# Reading a Nanobody Interface: A Threonine- and Valine-Lined Site on a CARDB Domain Protein

## The problem this site poses

The target is a CARDB domain-containing protein from a Planctomycetota bacterium, and the binder is a nanobody. The site offers strand residues T46, T48, Q50, T65, M87, T89, V90 and V91, beside loop residues that include N13, G14, T15, N16 and S60. None of these side chains is charged. A binder therefore has to cover greasy patches while satisfying the polar groups scattered among them.

Every structure here is a computer model, and every gain, loss or tie is likewise computed, not measured.

Target sequence: MYNQAASRQSVTNGTNQFSPAMPMSGANTVRASVTVYNLGGATSLTVTFQSSNDLQNWMSETADTGFVVGTAFTAARTISNAYVRLMYTVVGTGTLVCAADVYSSQQ

Starting nanobody: EVQLVESGGGLVQAGGSLRLSCVASGITISGKLLAWYRQPPGNERDWVATIIGGKIYYADSVKGRFTVSRDNAKNTLYLQMNSLEPEDTATYYCWDPPEDIWGQGTLVTVSS

Computed backbone of the complex, before any changes:
Amino acid sequence: MYNQAASRQSVTNGTNQFSPAMPMSGANTVRASVTVYNLGGATSLTVTFQSSNDLQNWMSETADTGFVVGTAFTAARTISNAYVRLMYTVVGTGTLVCAADVYSSQQ
Amino acid sequence: EVQLVESGGGLVQAGGSLRLSCVASGITISGKLLAWYRQPPGNERDWVATIIGGKIYYADSVKGRFTVSRDNAKNTLYLQMNSLEPEDTATYYCWDPPEDIWGQGTLVTVSS
Repeated sequence: MYNQAASRQSVTNGTNQFSPAMPMSGANTVRASVTVYNLGGATSLTVTFQSSNDLQNWMSETADTGFVVGTAFTAARTISNAYVRLMYTVVGTGTLVCAADVYSSQQ
Repeated sequence: EVQLVESGGGLVQAGGSLRLSCVASGITISGKLLAWYRQPPGNERDWVATIIGGKIYYADSVKGRFTVSRDNAKNTLYLQMNSLEPEDTATYYCWDPPEDIWGQGTLVTVSS
């Protein structure tokens, strides 16, 4: 299953940005493709899957770091909760612009 | 509840050293994304360093002088600051991005 988490997301250092929540719908595995269009002075982008059963309390998976200009994939993460989202975090200064696409499957 | 508490700030002469501590409660810091920021008087909060897993990133202005470490047993993040300069004068904060929690800050004043 495919979900577009962001098409052109600005992420500023010292803040978090989040994708909309996406239902797992019986899937148990997620991976994202992450595209950084520009780093805007940042060192890199870090992307973290978060999961929840109530859309209020979120637990974080191991973060994937080191995204620079271009497209790359996160590691696959096993999710047992009903919903997922991405958290975007700048490493460094400035504001970067990115996109992300989430792929879910049952393993 | 998650809390971060910074300590170790104070007045120091240029060329001196300080070690700041950030004690976490309500979370385990092992392997987690954490950052140090600082806010000079009258200015915006500036990025200092980020640690995630075994990787540590530093702002160019502090590289070679500051070192981040963590003590998982004490649930504490450290910032060792060496060769301090007056420009390092700021309130220093630790940040937990996943929980979106900031500490209250600890003031470092570097006199010439």

Residues are numbered sequentially along each chain. In the starting model, binder L33 (CDR1) lies against target T89, while binder W95 (CDR3) covers G14, T15 and T89. Binder Y37, in the framework, hydrogen-bonds through its side chain to N13 and to the backbone of G14. Each design below is compared with the running best at that point.

## P97→A

Choose one label for P97→A, a CDR3 mutation: beneficial, detrimental or neutral.

Prediction: Beneficial. The design is predicted to bind better and becomes the running best. P97 makes a backbone hydrogen bond to target N16 and rests against T89. A97 keeps the hydrogen bond but gives up T89. Elsewhere, L33 gains T46, while W47 loses T93 and I52 loses A63. More contacts go than come, so they don't explain the gain.

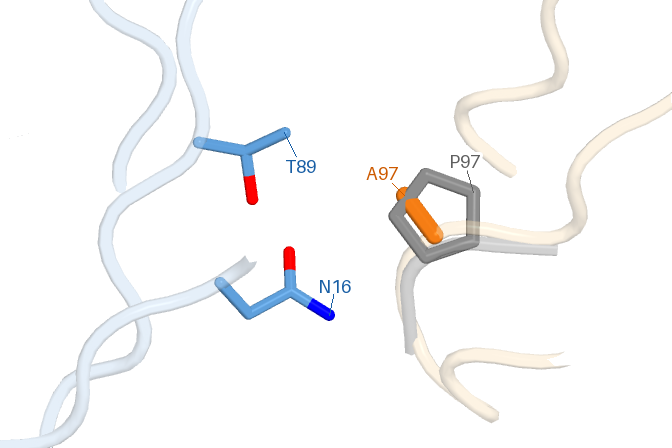
Close-up of P97→A with target residues N16 and T89; the old side chain is gray, the new one orange and the target blue. In every panel, a dashed line is a polar contact in that particular model; only those that persist from model to model count as bonds in the text.

## L33→Q + I52→L + W95→R

True or false: with these mutations in CDR1, CDR2 and CDR3, the binder is predicted no longer to bind the target as well as the running best.

Prediction: True; it binds far less well, and the running best stays. L33 sits against T46 and T89, I52 against T65, and W95 against G14, T15, N16 and T89. In the new model the binder adopts a different pose: Q33 only grazes T71 and A72, L52 only grazes V69 and G70, and the R95 side chain hydrogen-bonds to the backbone of F73. A likely reason is that polar Q and charged R replace greasy surface, though the three mutations can't be separated.

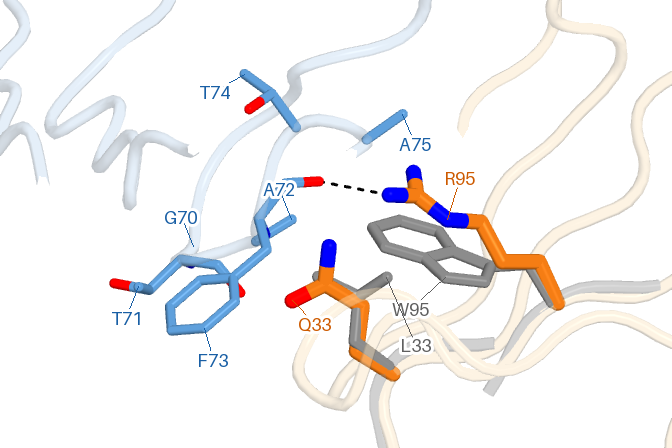
Close-up of W95→R and L33→Q, the old binder laid onto the new pose, with target residues G70, T71, A72, F73, T74 and A75.

## T50→S

How does T50→S, in CDR2, alter the way the binder is predicted to recognise the target?

Prediction: Recognition is about unchanged, and the running best stays. T50 rests against V91; the smaller S50 only brushes V91 and G92. L33 picks up V91 while P98 loses M87. The swap keeps a small hydroxyl side chain, which probably explains why so little changes.

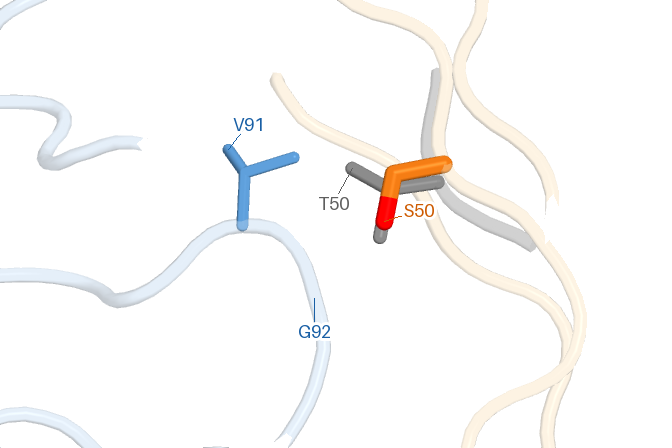
Close-up of T50→S with target residues V91 and G92.

## D100→Y

Choose one label for D100→Y, in CDR3: beneficial, detrimental or neutral.

Prediction: Detrimental, by a large margin; the running best stays. D100 merely skims N16, whereas Y100 lies against T15. At the same time, Y57 loses its contact with T43. The bulk of the tyrosine may be poorly tolerated here, but the contacts alone don't account for so large a drop.

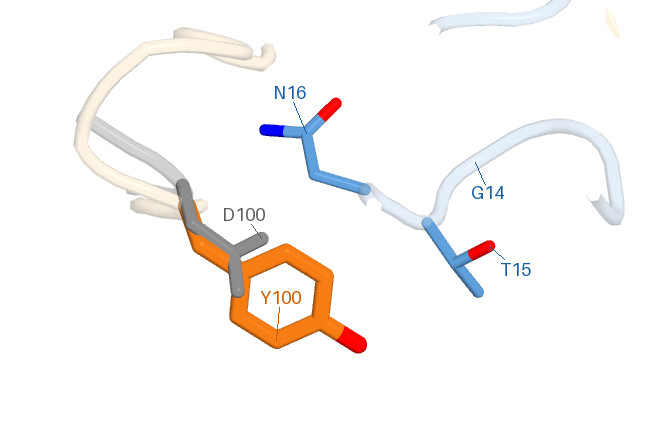
Close-up of D100→Y with target residues G14, T15 and N16.

## L33→W + A97→P

True or false: with L33→W in CDR1 and A97→P in CDR3, the binder is predicted no longer to bind as well as the running best.

Prediction: True; it binds far less well, and the running best stays. L33 had covered T46 and T89, and the backbone of A97 had bonded to N16. The new model is too uncertain for its contacts to be read. Proline at 97 was already predicted to be the weaker choice by itself, but by a smaller step, so the oversized W33, alone or alongside P97, is the likelier source of the rest.

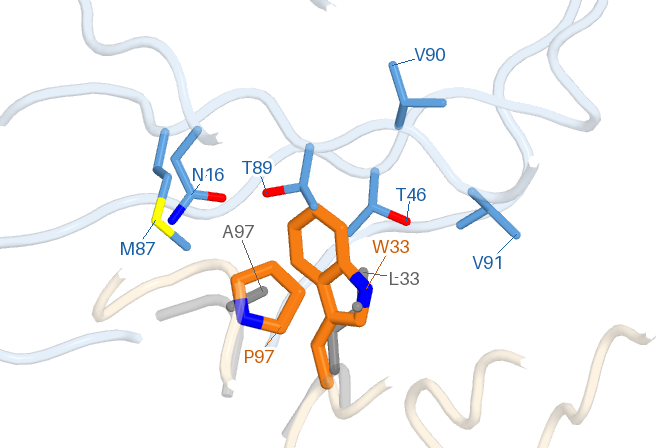
Close-up of L33→W and A97→P, laid onto the earlier design's pose, with target residues N16, T46, M87, T89, V90 and V91.

## Y57→Q

How does Y57→Q, in CDR2, alter the way the binder is predicted to recognise the target?

Prediction: Recognition worsens greatly, and the running best stays. Y57 spans T43 and V91. Q57 still reaches V91 but loses T43. This mutation stands alone, so the loss belongs to it; the likely reason is that glutamine lacks tyrosine's broad aromatic ring.

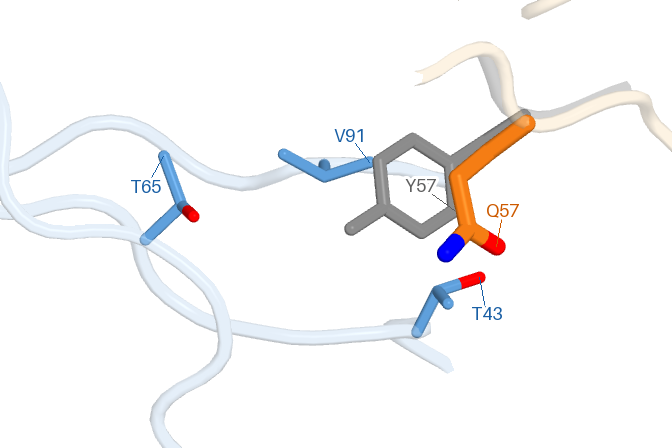
Close-up of Y57→Q with target residues T43, T65 and V91.

## G31→N + L33→F

Choose one label for G31→N + L33→F, both in CDR1: beneficial, detrimental or neutral.

Prediction: Beneficial; the design is predicted to bind better and becomes the running best. L33 touches T46 and T89; F33 keeps both and adds V90 and V91. I52 also regains A63. Position 31 has no steady target contact before or after. The larger aromatic side chain of F33 plausibly suits this greasy stretch, although N31 arrives with it and its share is unknown.

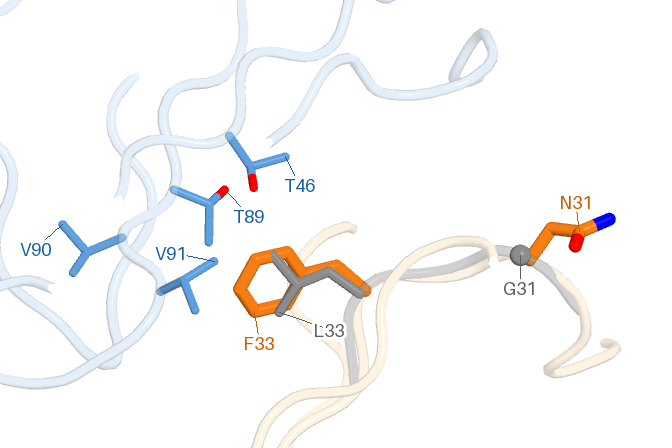
Close-up of L33→F and G31→N with target residues T46, T89, V90 and V91.

## I52→V + I56→T + P98→D

True or false: with I52→V and I56→T in CDR2 and P98→D in CDR3, the binder is predicted no longer to bind as well as the running best.

Prediction: False; it binds better now, and this design becomes the running best. P98 had rested against M87; D98 keeps that contact and adds a hydrogen bond to S60. V52 holds T65 but drops A63, and position 56 has no steady contact either way. D100 now settles against N16, while T50 loses V91 and W95 loses T89. The new polar link at S60 is a plausible contributor, but the three mutations are not tested apart.

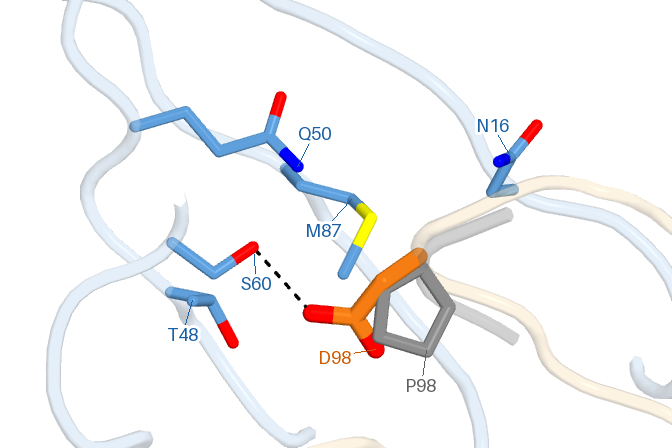
Close-up of P98→D with target residues N16, T48, Q50, S60 and M87.

## F33→R + K55→D + A97→G

How do F33→R in CDR1, K55→D in CDR2 and A97→G in CDR3 alter the way the binder is predicted to recognise the target?

Prediction: Recognition worsens greatly, and the running best stays. F33 had covered T46, T89, V90 and V91, K55 had skimmed T65, and the A97 backbone had bonded to N16. None of these contacts can be read reliably in the new model. Placing a charged arginine where a greasy ring met valines is a likely part of the trouble, but the mutations are not separated.

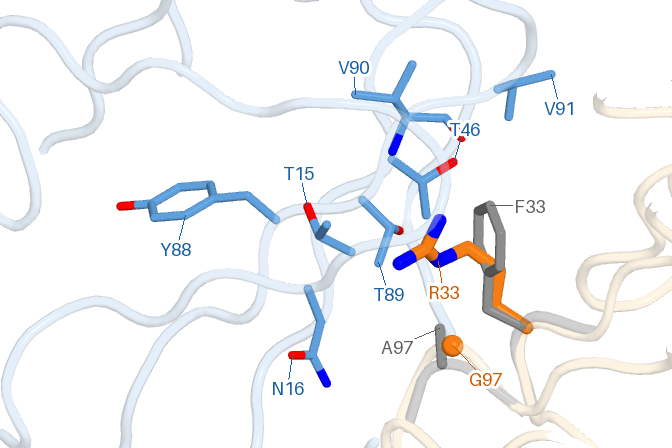
Close-up of F33→R and A97→G, laid onto the earlier design's pose, with target residues T15, N16, T46, Y88, T89, V90 and V91.

## S30→K

Choose one label for S30→K, in CDR1: beneficial, detrimental or neutral.

Prediction: Neutral; the running best stays. Neither S30 nor K30 has a steady contact with the target, which fits a result of about the same predicted strength.

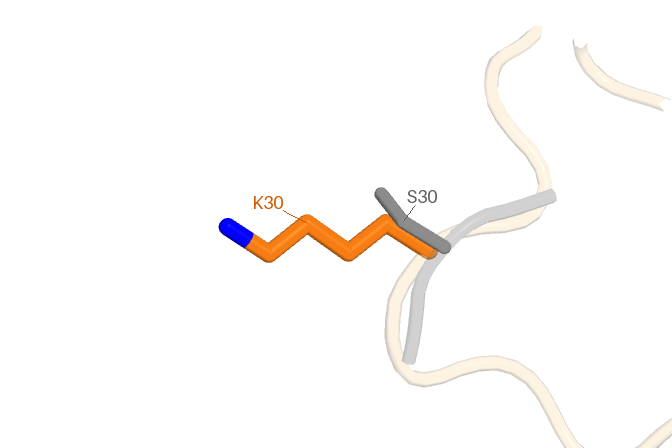
Close-up of S30→K, with no target residue close enough to be drawn.

## E99→S

True or false: with E99→S, in CDR3, the binder is predicted no longer to bind as well as the running best.

Prediction: False; it binds about as well, and the running best stays. Position 99 has no steady target contact with either residue. Around it, K55 gains a hydrogen bond to T65 while D98 loses M87, and these shifts may roughly cancel.

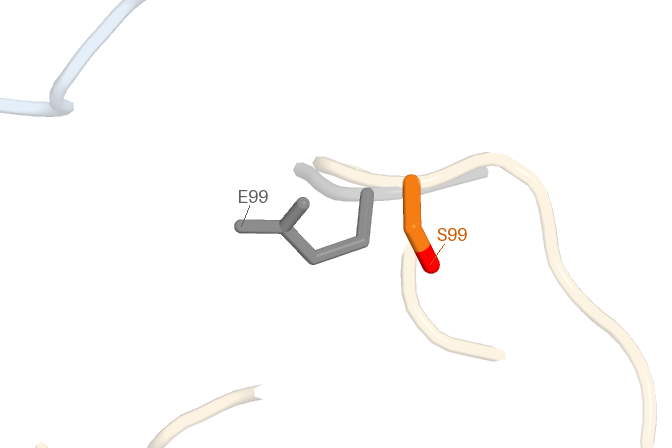
Close-up of E99→S, with no target residue close enough to be drawn.

## F33→M + D98→N + D100→H

How do F33→M in CDR1 and D98→N + D100→H in CDR3 alter the way the binder is predicted to recognise the target?

Prediction: Recognition worsens, and the running best stays. M33 keeps T46, T89 and V91 but loses V90. N98 retains both the S60 hydrogen bond and the M87 contact, and H100 still sits against N16. T50 gains V91, but Y37 and W102 each lose contact with G14. Losing the aromatic ring at 33 may contribute; the model cannot say which mutation matters most.

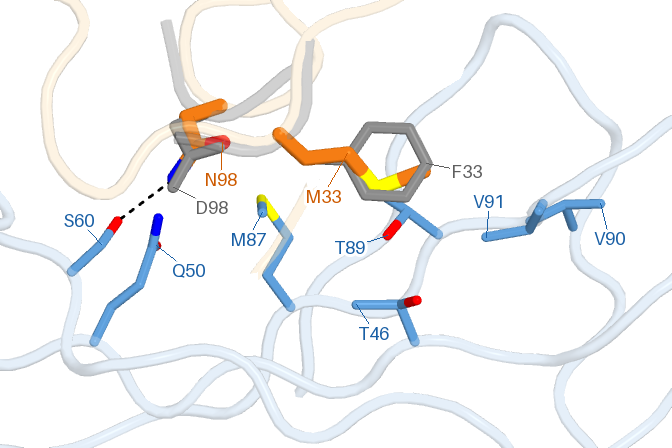
Close-up of F33→M and D98→N with target residues T46, Q50, S60, M87, T89, V90 and V91.

## D100→S

Choose one label for D100→S, in CDR3: beneficial, detrimental or neutral.

Prediction: Neutral; the running best stays. D100 rests against N16, and S100 hydrogen-bonds to that same residue. Both side chains are small and polar, which probably explains the tie and suggests that a negative charge is not essential here.

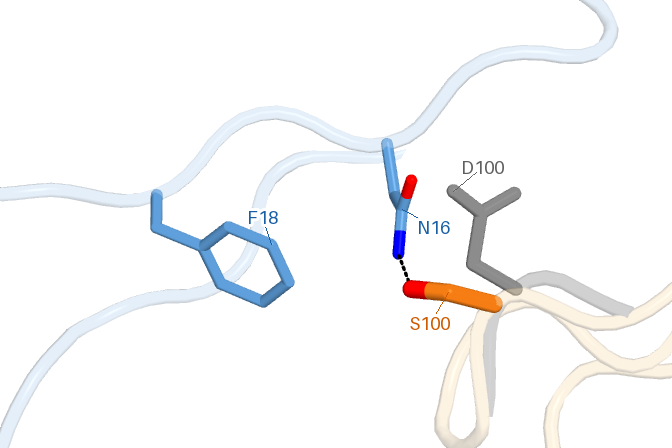
Close-up of D100→S with target residues N16 and F18.

## K55→R

True or false: with K55→R, in CDR2, the binder is predicted no longer to bind as well as the running best.

Prediction: False; it binds about as well, and the running best stays. Lysine and arginine both make only a glancing contact with T65. Each is long and positively charged, so a small effect is unsurprising.

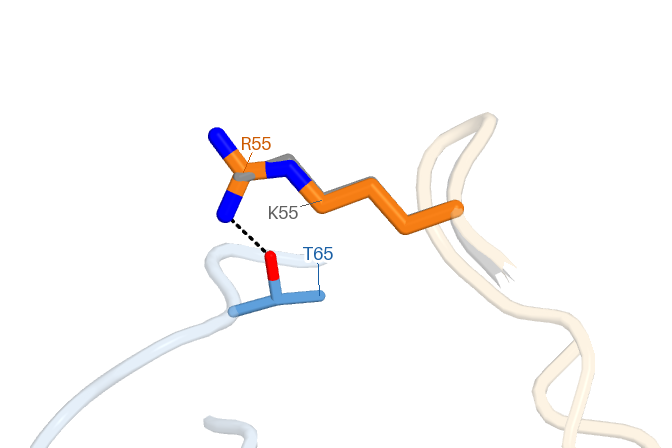
Close-up of K55→R with target residue T65.

## K55→Q + A97→Y + D98→K

How do K55→Q in CDR2 and A97→Y + D98→K in CDR3 alter the way the binder is predicted to recognise the target?

Prediction: Recognition worsens greatly, and the running best stays. Before, K55 grazed T65, the A97 backbone bonded to N16, and D98 joined S60 by a hydrogen bond while touching M87. The new model is too unsure to show what replaces them. A bulky tyrosine beside a reversed charge is a plausible cause, but no single mutation can be blamed.

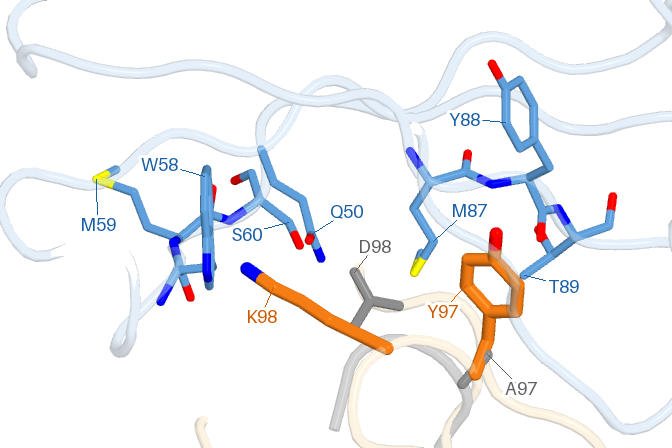
Close-up of A97→Y and D98→K, laid onto the earlier design's pose, with target residues Q50, W58, M59, S60, M87, Y88 and T89.

## T28→S + S30→K

Choose one label for T28→S + S30→K, both in CDR1: beneficial, detrimental or neutral.

Prediction: Neutral; the running best stays. Neither position has a steady target contact before or after, consistent with the tie.

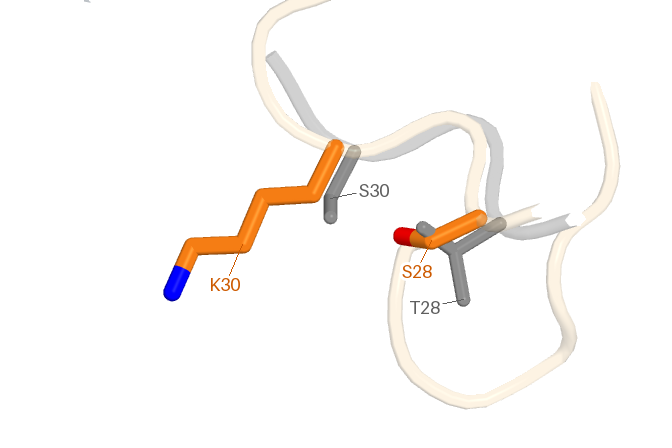
Close-up of T28→S and S30→K, with no target residue close enough to be drawn.

## The overall best

The best design is the one reached with I52→V + I56→T + P98→D. Relative to the start it carries G31→N, L33→F, I52→V, I56→T, P97→A and P98→D, and it is predicted to bind far better.

Final nanobody: EVQLVESGGGLVQAGGSLRLSCVASGITISNKFLAWYRQPPGNERDWVATIVGGKTYYADSVKGRFTVSRDNAKNTLYLQMNSLEPEDTATYYCWDADEDIWGQGTLVTVSS

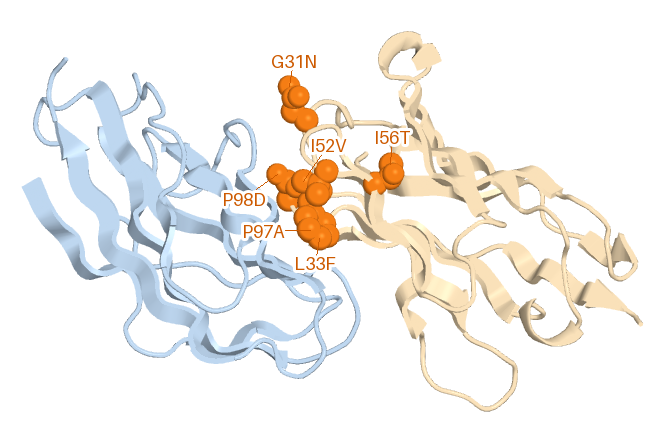
The whole final complex, target pale blue and binder pale orange, with the side chains that differ from the start as orange spheres.

## What this target wants from a binder

The predictions favor a greasy, aromatic side chain at 33, facing T46, T89, V90 and V91. Phenylalanine is the best seen there, though it arrived with N31. Designs with Q, M, W or R at 33 all fall, each alongside other mutations. Tyrosine at 57 has the clearest support, since glutamine alone costs a great deal. Tryptophan at 95 covers G14 and T15, and the one design that replaces it fails, again in company.

In CDR3, the predictions favor alanine over proline at 97, where the backbone bonds to N16; glycine and tyrosine appear only in failing combinations. Aspartate at 98 suits S60 and M87, though its own share of the gain is unproven. Position 100, near N16, accepts small polar aspartate or serine but not bulky tyrosine.

Framework residues Y37, W47 and W102 also touch the target, and Y37 supplies hydrogen bonds to N13 and G14. They were never mutated, so keeping them is the cautious choice. Serine is tolerated at 50 and arginine at 55, and positions 30 and 99 look equally forgiving. Above all, the predictions advise against placing charge or excess bulk where the binder meets the threonine and valine strands.